# Side-chain edits in a minibinder against a Dictyoglomus methyltransferase

The starting design was a helical minibinder of 83 residues, modelled with its first two helices lying against the methylated-DNA--protein-cysteine methyltransferase of Dictyoglomus.

Target sequence: MKGALRVNNGFIMVEYEKSVIKRIYWTYKCEEEKDFPGKELFIDYFLGKKVDFGDLIIDLKRVPSIFKKIYEFTREIPYGKVISYKGIAEFLGNSKLQRVVGNAMKSNPFLIVVPCHRVVRSNGSIGNFSLGSEFKKYLLNLEGVKIENEKISCLRYWWH

Starting design: SAEEARLADGIFDLEDQIVDALLAVKTPAGARELTRMYQAARRLLRRTRYATFAGDRAEIERVRRELRELQQAFRDFEEAERQ

The predicted pose of the binder on its target:
């Protein structure tokens, strides 16, 4: 099954079976709005409200096992906080995994629910994003994280 | 520690099993019970991370006990569904 929520000039698309979410992605193609598990949470999120997506059920079985560990950790990054790619790799016990963490963020099949937009470079620069740096800045600003000159503006936004 | 890593892996494995059961379940009551167990597993994962960060070994042992209980509850659910 497939649901859709209009957000600005595009749509959040959710693929699901029963209560289990299979994929979350963005499209600029014209879509018809349809219900999906957790739609009210997404509506509230895009209204700038602090929401917790932690109760949504996502299917990680088709995700490579190392990406699964990365995504489960990424889901725990608090709303309005950031961590570096290196910080995630270090938490996983191997700082040499930083490139693997970056690849996992590019491949994220669960937009928003796995909050890859909250993962930034160690020097504070926001870095790349699958939907472009402007979309990443939009999501961070929505969460109250101020970006100045492509960088996180204050230490209070850092989760570690 | 290796022990804390094994605890997290046990929680991940349980989550995957619950998701498979949710995809197969035929009843709304079964779906509600499985959803409750999924959410409990996610809370155990969060508690593991906080306890690991704080060095709280007593909390790690409480989480380990609760994981065994949740694993048993899931096995009991699966057995009941096979009746």
């Amino acid at each position: 099954m497939k649901g859709a929520l209009r957000v600005n000039n595009g749509f959040i698309m959710v693929e699901y079976e029963k209560s289990v979410i299979k994929r979350i992605y963005w499209t600029y193609k014209c879509e018809e709005e349809k219900d999906f598990p957790g739609k009210e949470l997404f509506i509230d999120y895009f209204l700038g409200k602090k929401v917790d997506f932690g109760d949504l059920i996502i299917d990680l079985k088709r995700v490579p096992s190392i990406f699964k560990k990365i995504y489960e950790f990424t889901r725990e990054i608090p709303y309005g906080k950031v961590i570096s790619y290196k910080g995630i790799a270090e938490f996983l016990g191997n700082s040499k995994l930083q490139r693997v963490v970056g690849n996992a963020m590019k491949s994220n099949p669960f937009l928003i629910v796995v909050p890859c937009h909250r993962v930034v470079r160690s020097n504070g620069s926001i870095g790349n994003f699958s939907l472009g740096s402007e979309f990443k800045k939009y999501l961070l600003n929505l969460e109250g994280v101020k970006i100045e000159n492509e960088k996180i503006s204050c230490l209070r936004y850092w989760w570690h | 520690s290796a022990e804390e890593a094994r605890l997290a892996d046990g929680i991940f494995d349980l989550e995957d099993q619950i998701v498979d059961a949710l995809l197969a379940v035929k009843t709304p009551a079964g779906a509600r019970e499985l959803t409750r167990m999924y959410q409990a597993a996610r809370r155990l994962l969060r508690r593991t991370r906080y306890a690991t960060f704080a060095g709280d070994r007593a909390e790690i042992e409480r989480v380990r006990r609760e994981l065994r209980e949740l694993q048993q509850a899931f096995r009991d659910f699966e057995e009941a569904e096979r009746q």

Helix 1 paired aspartates with the target's Lys61, Lys68 and Lys69, and set aliphatic side chains against its Val20 and Ile57. Helix 2 ran from the target's Ile57 past its acidic Glu72 and Glu76 to its Phe73, Phe91 and His160. All structures and outcomes described here are computed predictions, unverified by measurement. Each variant was made from and compared with the best design so far, called the reference.

## D20L

The binder's Asp20, in helix 1, formed a salt bridge with the target's Lys61. Predicted binding deteriorated with D20L, and the edit was dropped. Leucine still lay against the lysine, but probably made a poor neighbour for its charged amino group.

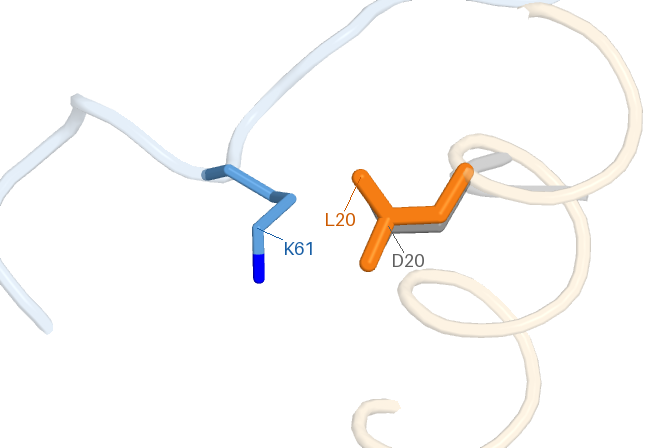
D20L beside target Lys61, with the old side chain in gray, the new one in orange and the target's residues in blue. These views use one predicted model apiece and draw its polar contacts as dashes; the text counts only contacts that most of the models share.

## D20E

D20E lengthened the same partner of target Lys61 by one methylene group. Modelled binding held, and the reference stood. Glutamate preserved the salt bridge, suggesting that the extra reach was tolerated but unnecessary.

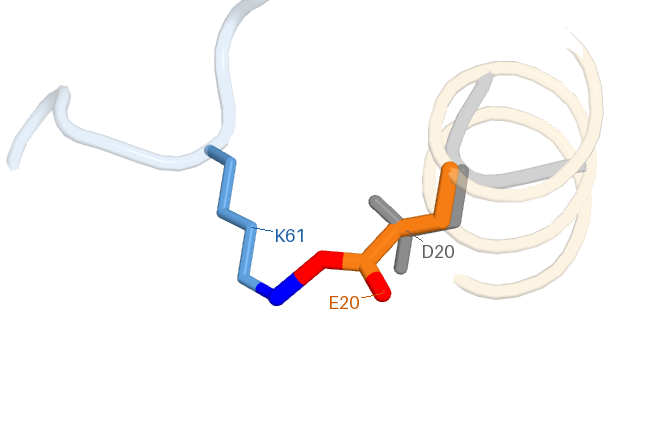
D20E beside target Lys61.

## Y38M/L45Y

In binder helix 2, Tyr38 rested on target Ile57 and hydrogen-bonded to target Arg75, while Leu45 only grazed target Glu72. With Y38M/L45Y, the binder was expected to bind more avidly, and this variant became the reference. Met38 kept the Ile57 contact without the hydrogen bond, and Tyr45 spread across the target's Glu72, Phe73 and Glu76. The broad ring plausibly supplied the gain, although neither edit was tested alone.

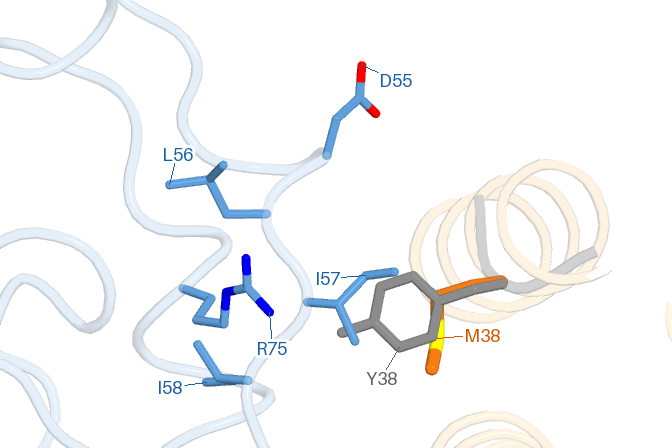
Y38M with target Ile57, Ile58 and Arg75.

## M38Y/R64A

This variant returned the binder's Met38, which lay on target Ile57, to tyrosine and replaced Arg64, a helix 3 residue without lasting target contact. Computed affinity moved upward, and both edits were carried forward. Tyr38 regained its hydrogen bond to target Arg75, and binder Arg46 acquired a salt bridge to target Asp52. Since Ala64 also stayed clear of the target, tyrosine seemed the likelier contributor, but the two effects were not separated.

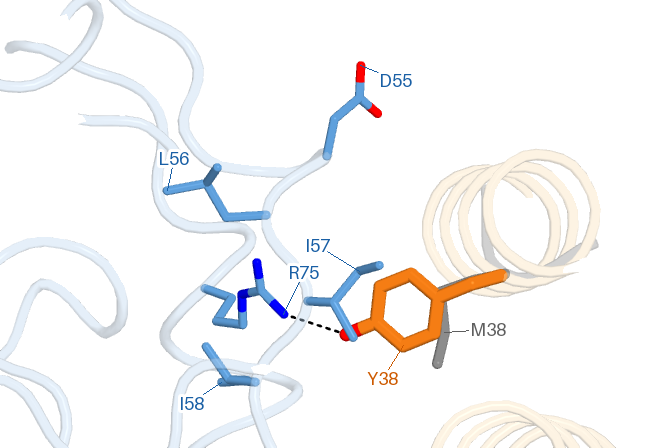
M38Y with target Ile57, Ile58 and Arg75.

## D20Q/F53I

Binder Asp20 was paired with target Lys61, and binder Phe53 touched the target's Phe91 and His160. D20Q/F53I left the binder about equally potent in predicted binding and was not retained. Gln20 met Lys61 without a salt bridge, and Ile53 kept only His160. A neutral polar residue apparently sufficed beside the lysine.

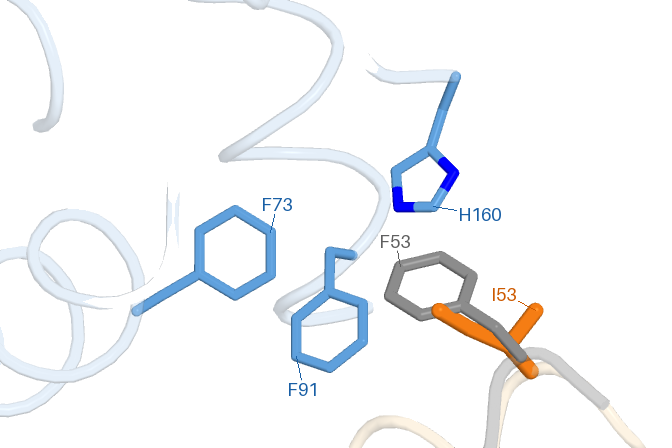
F53I with target Phe73, Phe91 and His160.

## D20N/F53Q

The same two binder residues, facing target Lys61 and the target's Phe91 and His160, were next both changed to amides. Following D20N/F53Q, the binder was predicted to bind about as strongly as before, so the reference remained. Asn20 hydrogen-bonded to Lys61 and Gln53 to His160, perhaps offsetting the lost charge pairing and aromatic contact.

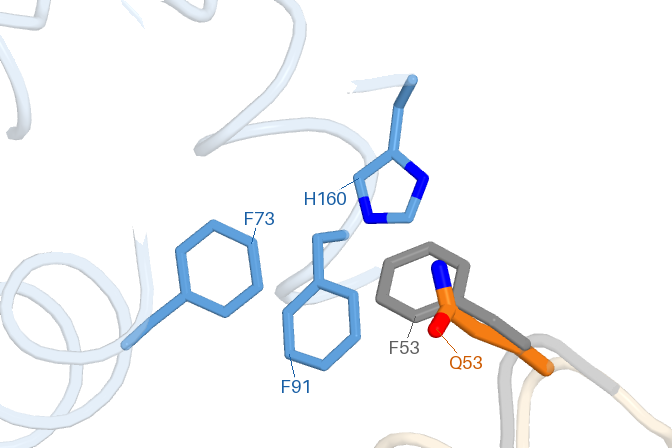
F53Q with target Phe73, Phe91 and His160.

## R42D

Arg42, in binder helix 2, formed salt bridges with the target's Glu72 and Glu76, hydrogen-bonded to its Gly54 backbone and lay along its Arg75. Predicted binding deteriorated sharply with R42D, which was discarded. Aspartate lost all these interactions and placed a negative charge near Glu72, probably turning attraction into repulsion. Binder Tyr38 also lost its hydrogen bond to Arg75.

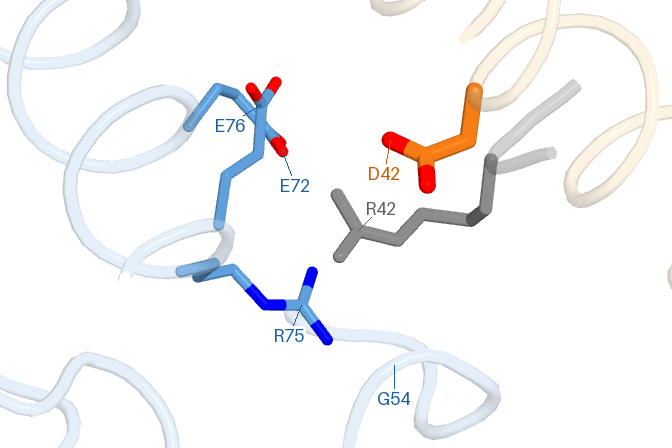
R42D with target Gly54, Glu72, Arg75 and Glu76.

## D16I/Y45Q

Binder Asp16 touched target Lys61 and paired with target Lys68, while binder Tyr45 covered the target's Glu72, Phe73 and Glu76. The consequence of D16I/Y45Q was much worse modelled binding, and the pair was set aside. Ile16 scarcely reached target Leu60, and Gln45 only brushed Glu72. Losing the salt bridge, the ring's packing or both could account for the decline.

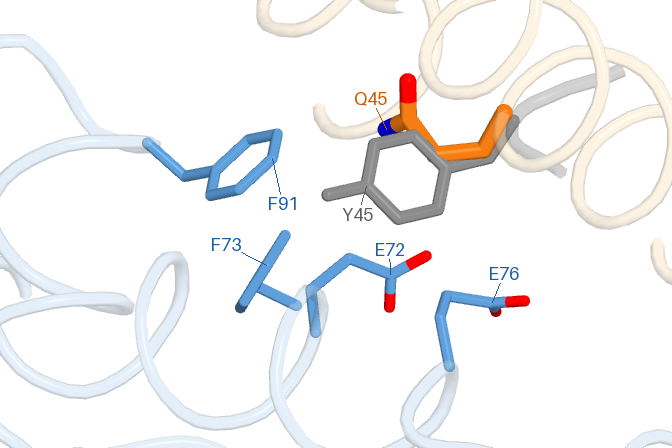
Y45Q with target Glu72, Phe73, Glu76 and Phe91.

## V19H

Val19, in binder helix 1, sat against the target's strand residues Val20 and Asp59. With V19H, the binder was expected to bind far less avidly, so valine stayed. Histidine retained only Asp59, and binder Leu23 lost touch with target Lys22. A larger, polar ring probably fitted badly where an aliphatic group had met Val20.

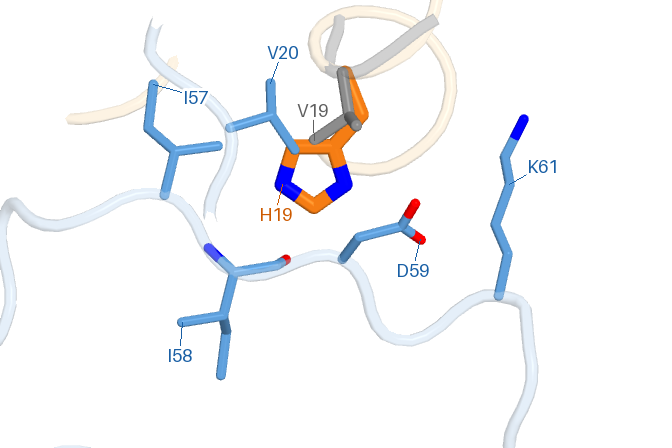
V19H with target Val20, Ile57 and Asp59.

## R49V

Arg49, in binder helix 2, lay against the target's Phe73, Glu76 and Phe91. Under R49V, computed affinity moved upward, and the variant became the reference. Valine contacted both phenylalanines and target Trp159, while binder Thr52 now reached Phe91 and binder Phe53 reached Trp159. A compact hydrophobic residue likely suited this aromatic patch better than a long, charged one, and left its neighbours room to approach.

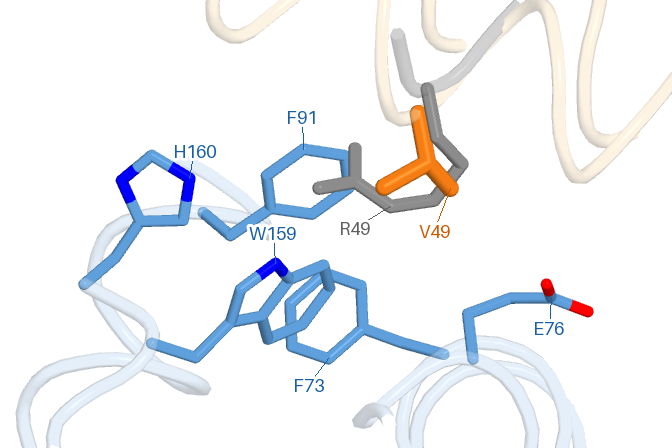
R49V with target Phe73, Glu76, Phe91 and Trp159.

## D9Q/V19I

Binder Asp9 formed a salt bridge with target Lys69, and binder Val19 touched the target's Val20 and Asp59. D9Q/V19I rendered the modelled binder about as potent at binding as the reference and was not adopted. Gln9 hardly met Lys69, whereas Ile19 kept valine's contacts and added target Ile57. Binder Leu23 and Thr35 each lost a packing partner, so gains and losses may have cancelled.

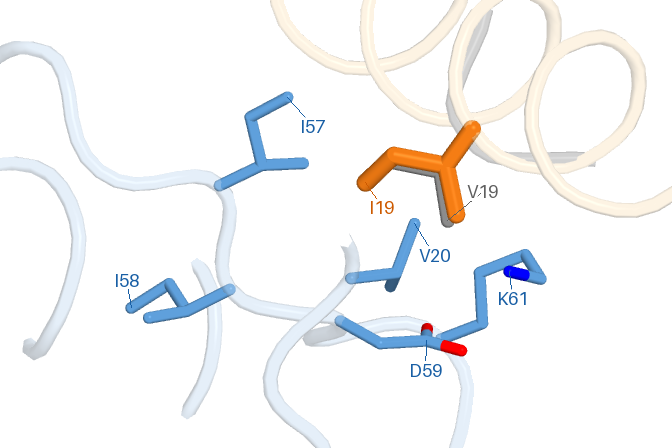
V19I with target Val20, Ile57 and Asp59.

## T35I/M37L

In binder helix 2, Thr35 leaned on target Ile57, and Met37 had no persistent target contact. Following T35I/M37L, predicted binding was about as strong as before, and neither edit was kept. Ile35 still touched Ile57 and Leu37 remained uninvolved, suggesting that the added hydrophobicity found little more to cover.

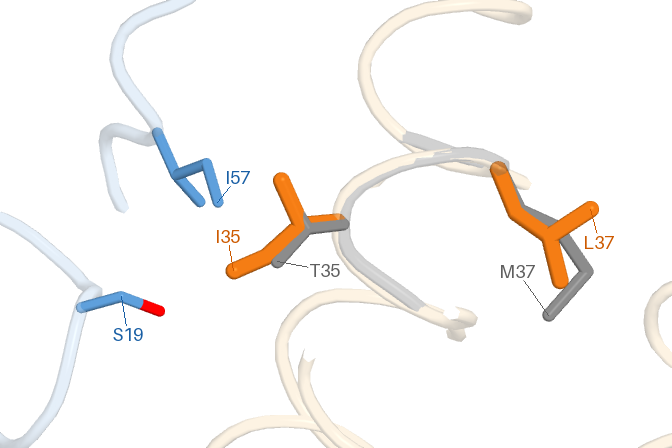
T35I/M37L with target Ser19 and Ile57.

## D13V/R43F

Binder Asp13 only skimmed target Lys68, and binder Arg43 made no consistent contact with the target. Computed binding held steady with D13V/R43F, leaving the reference in place. Neither replacement engaged the target any further, so both positions appeared peripheral.

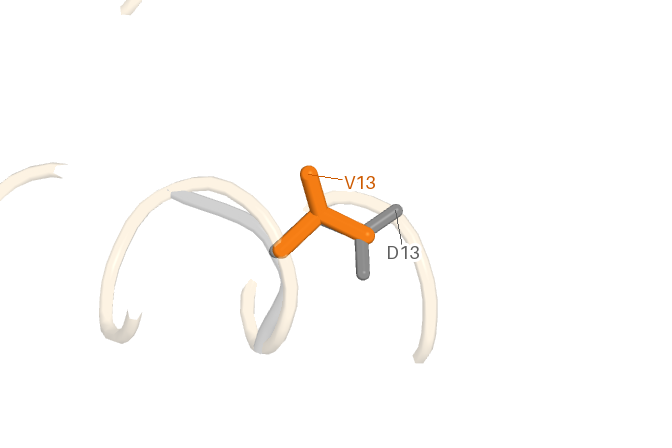
D13V, with no target residue near enough to be drawn.

## L22F/R46G

Binder Leu22 nestled against the target's Val20 and Ile57, and binder Arg46 formed salt bridges with its Asp52 and Glu76. Predicted binding worsened greatly with L22F/R46G, which was rejected. The binder adopted a different pose, with Phe22 on target Pro64 and Gly46 marginally touching target Ser130. Crowding by the ring, lost salt bridges or glycine's low helix propensity could each have contributed.

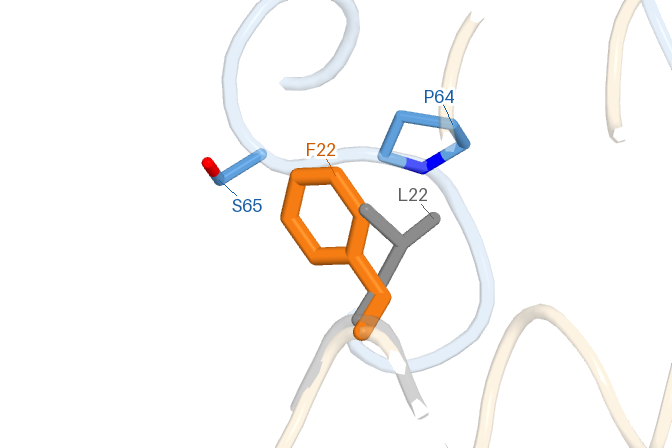
L22F near target Pro64 and Ser65, with the old binder superimposed on the new pose.

## D9Q/F53M

Binder Asp9 paired with target Lys69, and binder Phe53 by now touched the target's Phe73, Phe91, Trp159 and His160. With D9Q/F53M, the binder was expected to bind much as before, and the reference was unchanged. Methionine kept the same partners, suggesting that a flexible hydrophobic chain could stand in for the ring. Gln9 again gave up the salt bridge without evident cost.

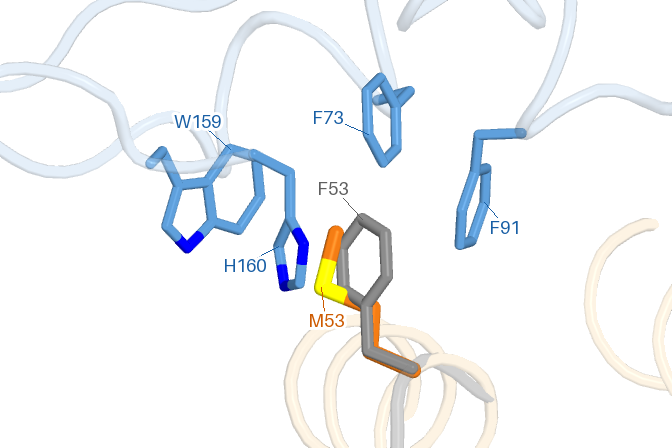
F53M with target Phe73, Phe91, Trp159 and His160.

## L23P

Leu23, near the end of binder helix 1, contacted the target's Glu17, Val20 and Lys22 and made a backbone hydrogen bond to its Lys18. Under L23P, modelled affinity hardly moved, and leucine was retained. Proline kept Glu17 and the hydrogen bond, although binder Val25 lost its own bond to Lys18. The contacts do not explain why these losses were tolerated.

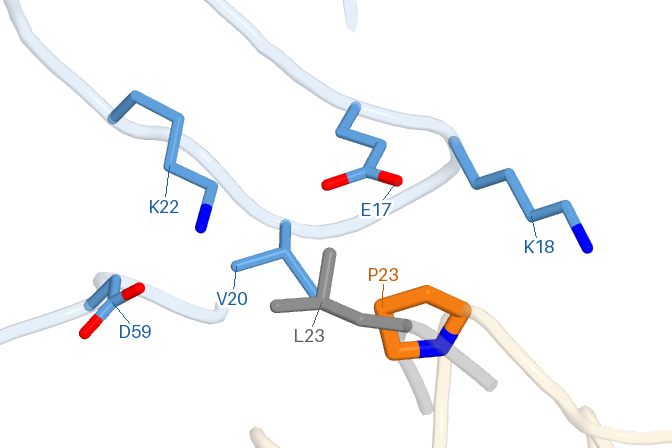
L23P with target Glu17, Lys18, Val20 and Lys22.

## R42S/Y45H

The binder's Arg42 and Tyr45 both engaged the target's Glu72 and Glu76, with the tyrosine also covering target Phe73. R42S/Y45H was predicted to make the binder less potent at binding and was not carried forward. Ser42 made only glancing contact with the target's Gly54 and Arg75, and His45 kept just Glu72. Lost salt bridges and reduced packing were both plausible causes.

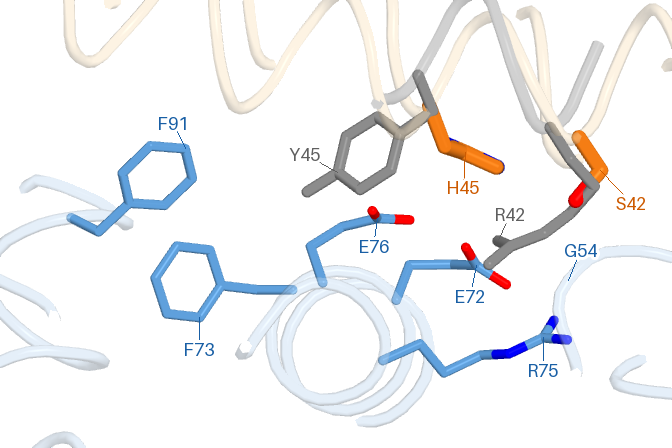
R42S/Y45H with target Gly54, Glu72, Phe73, Arg75 and Glu76.

## The design with L45Y/R49V/R64A

The best design overall carried L45Y/R49V/R64A. It ranked far above the start in predicted binding, and its interface was modelled with confidence.

Final design: SAEEARLADGIFDLEDQIVDALLAVKTPAGARELTRMYQAARRLYRRTVYATFAGDRAEIERVARELRELQQAFRDFEEAERQ

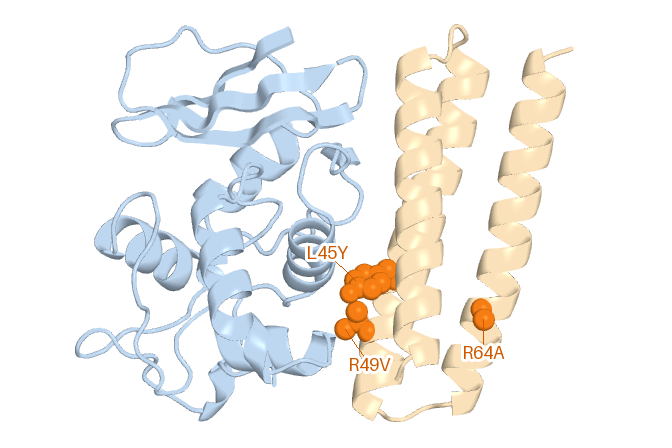
The whole final complex, with the target in pale blue, the binder in pale orange and side chains that differ from the start as orange spheres.

On binder helix 2, the predictions favored arginine at 42 facing the target's Glu72 and Glu76, and a compact hydrophobic residue at 49 against its aromatic patch. Paired edits also pointed to tyrosines at 38 and 45. On helix 1, they favored a branched aliphatic residue at 19 against target Val20, and an acidic or amide side chain at 20 beside target Lys61. Binder Asp16, Leu22 and Arg46 seemed worth preserving, although none was edited alone.

Binder positions 9, 13, 23, 35, 37, 43 and 53 tolerated the replacements tried. The predictions argued against an acid at 42, histidine at 19 and leucine at 20, and against paired edits that removed salt bridges while also disturbing the packing at 22 or 45.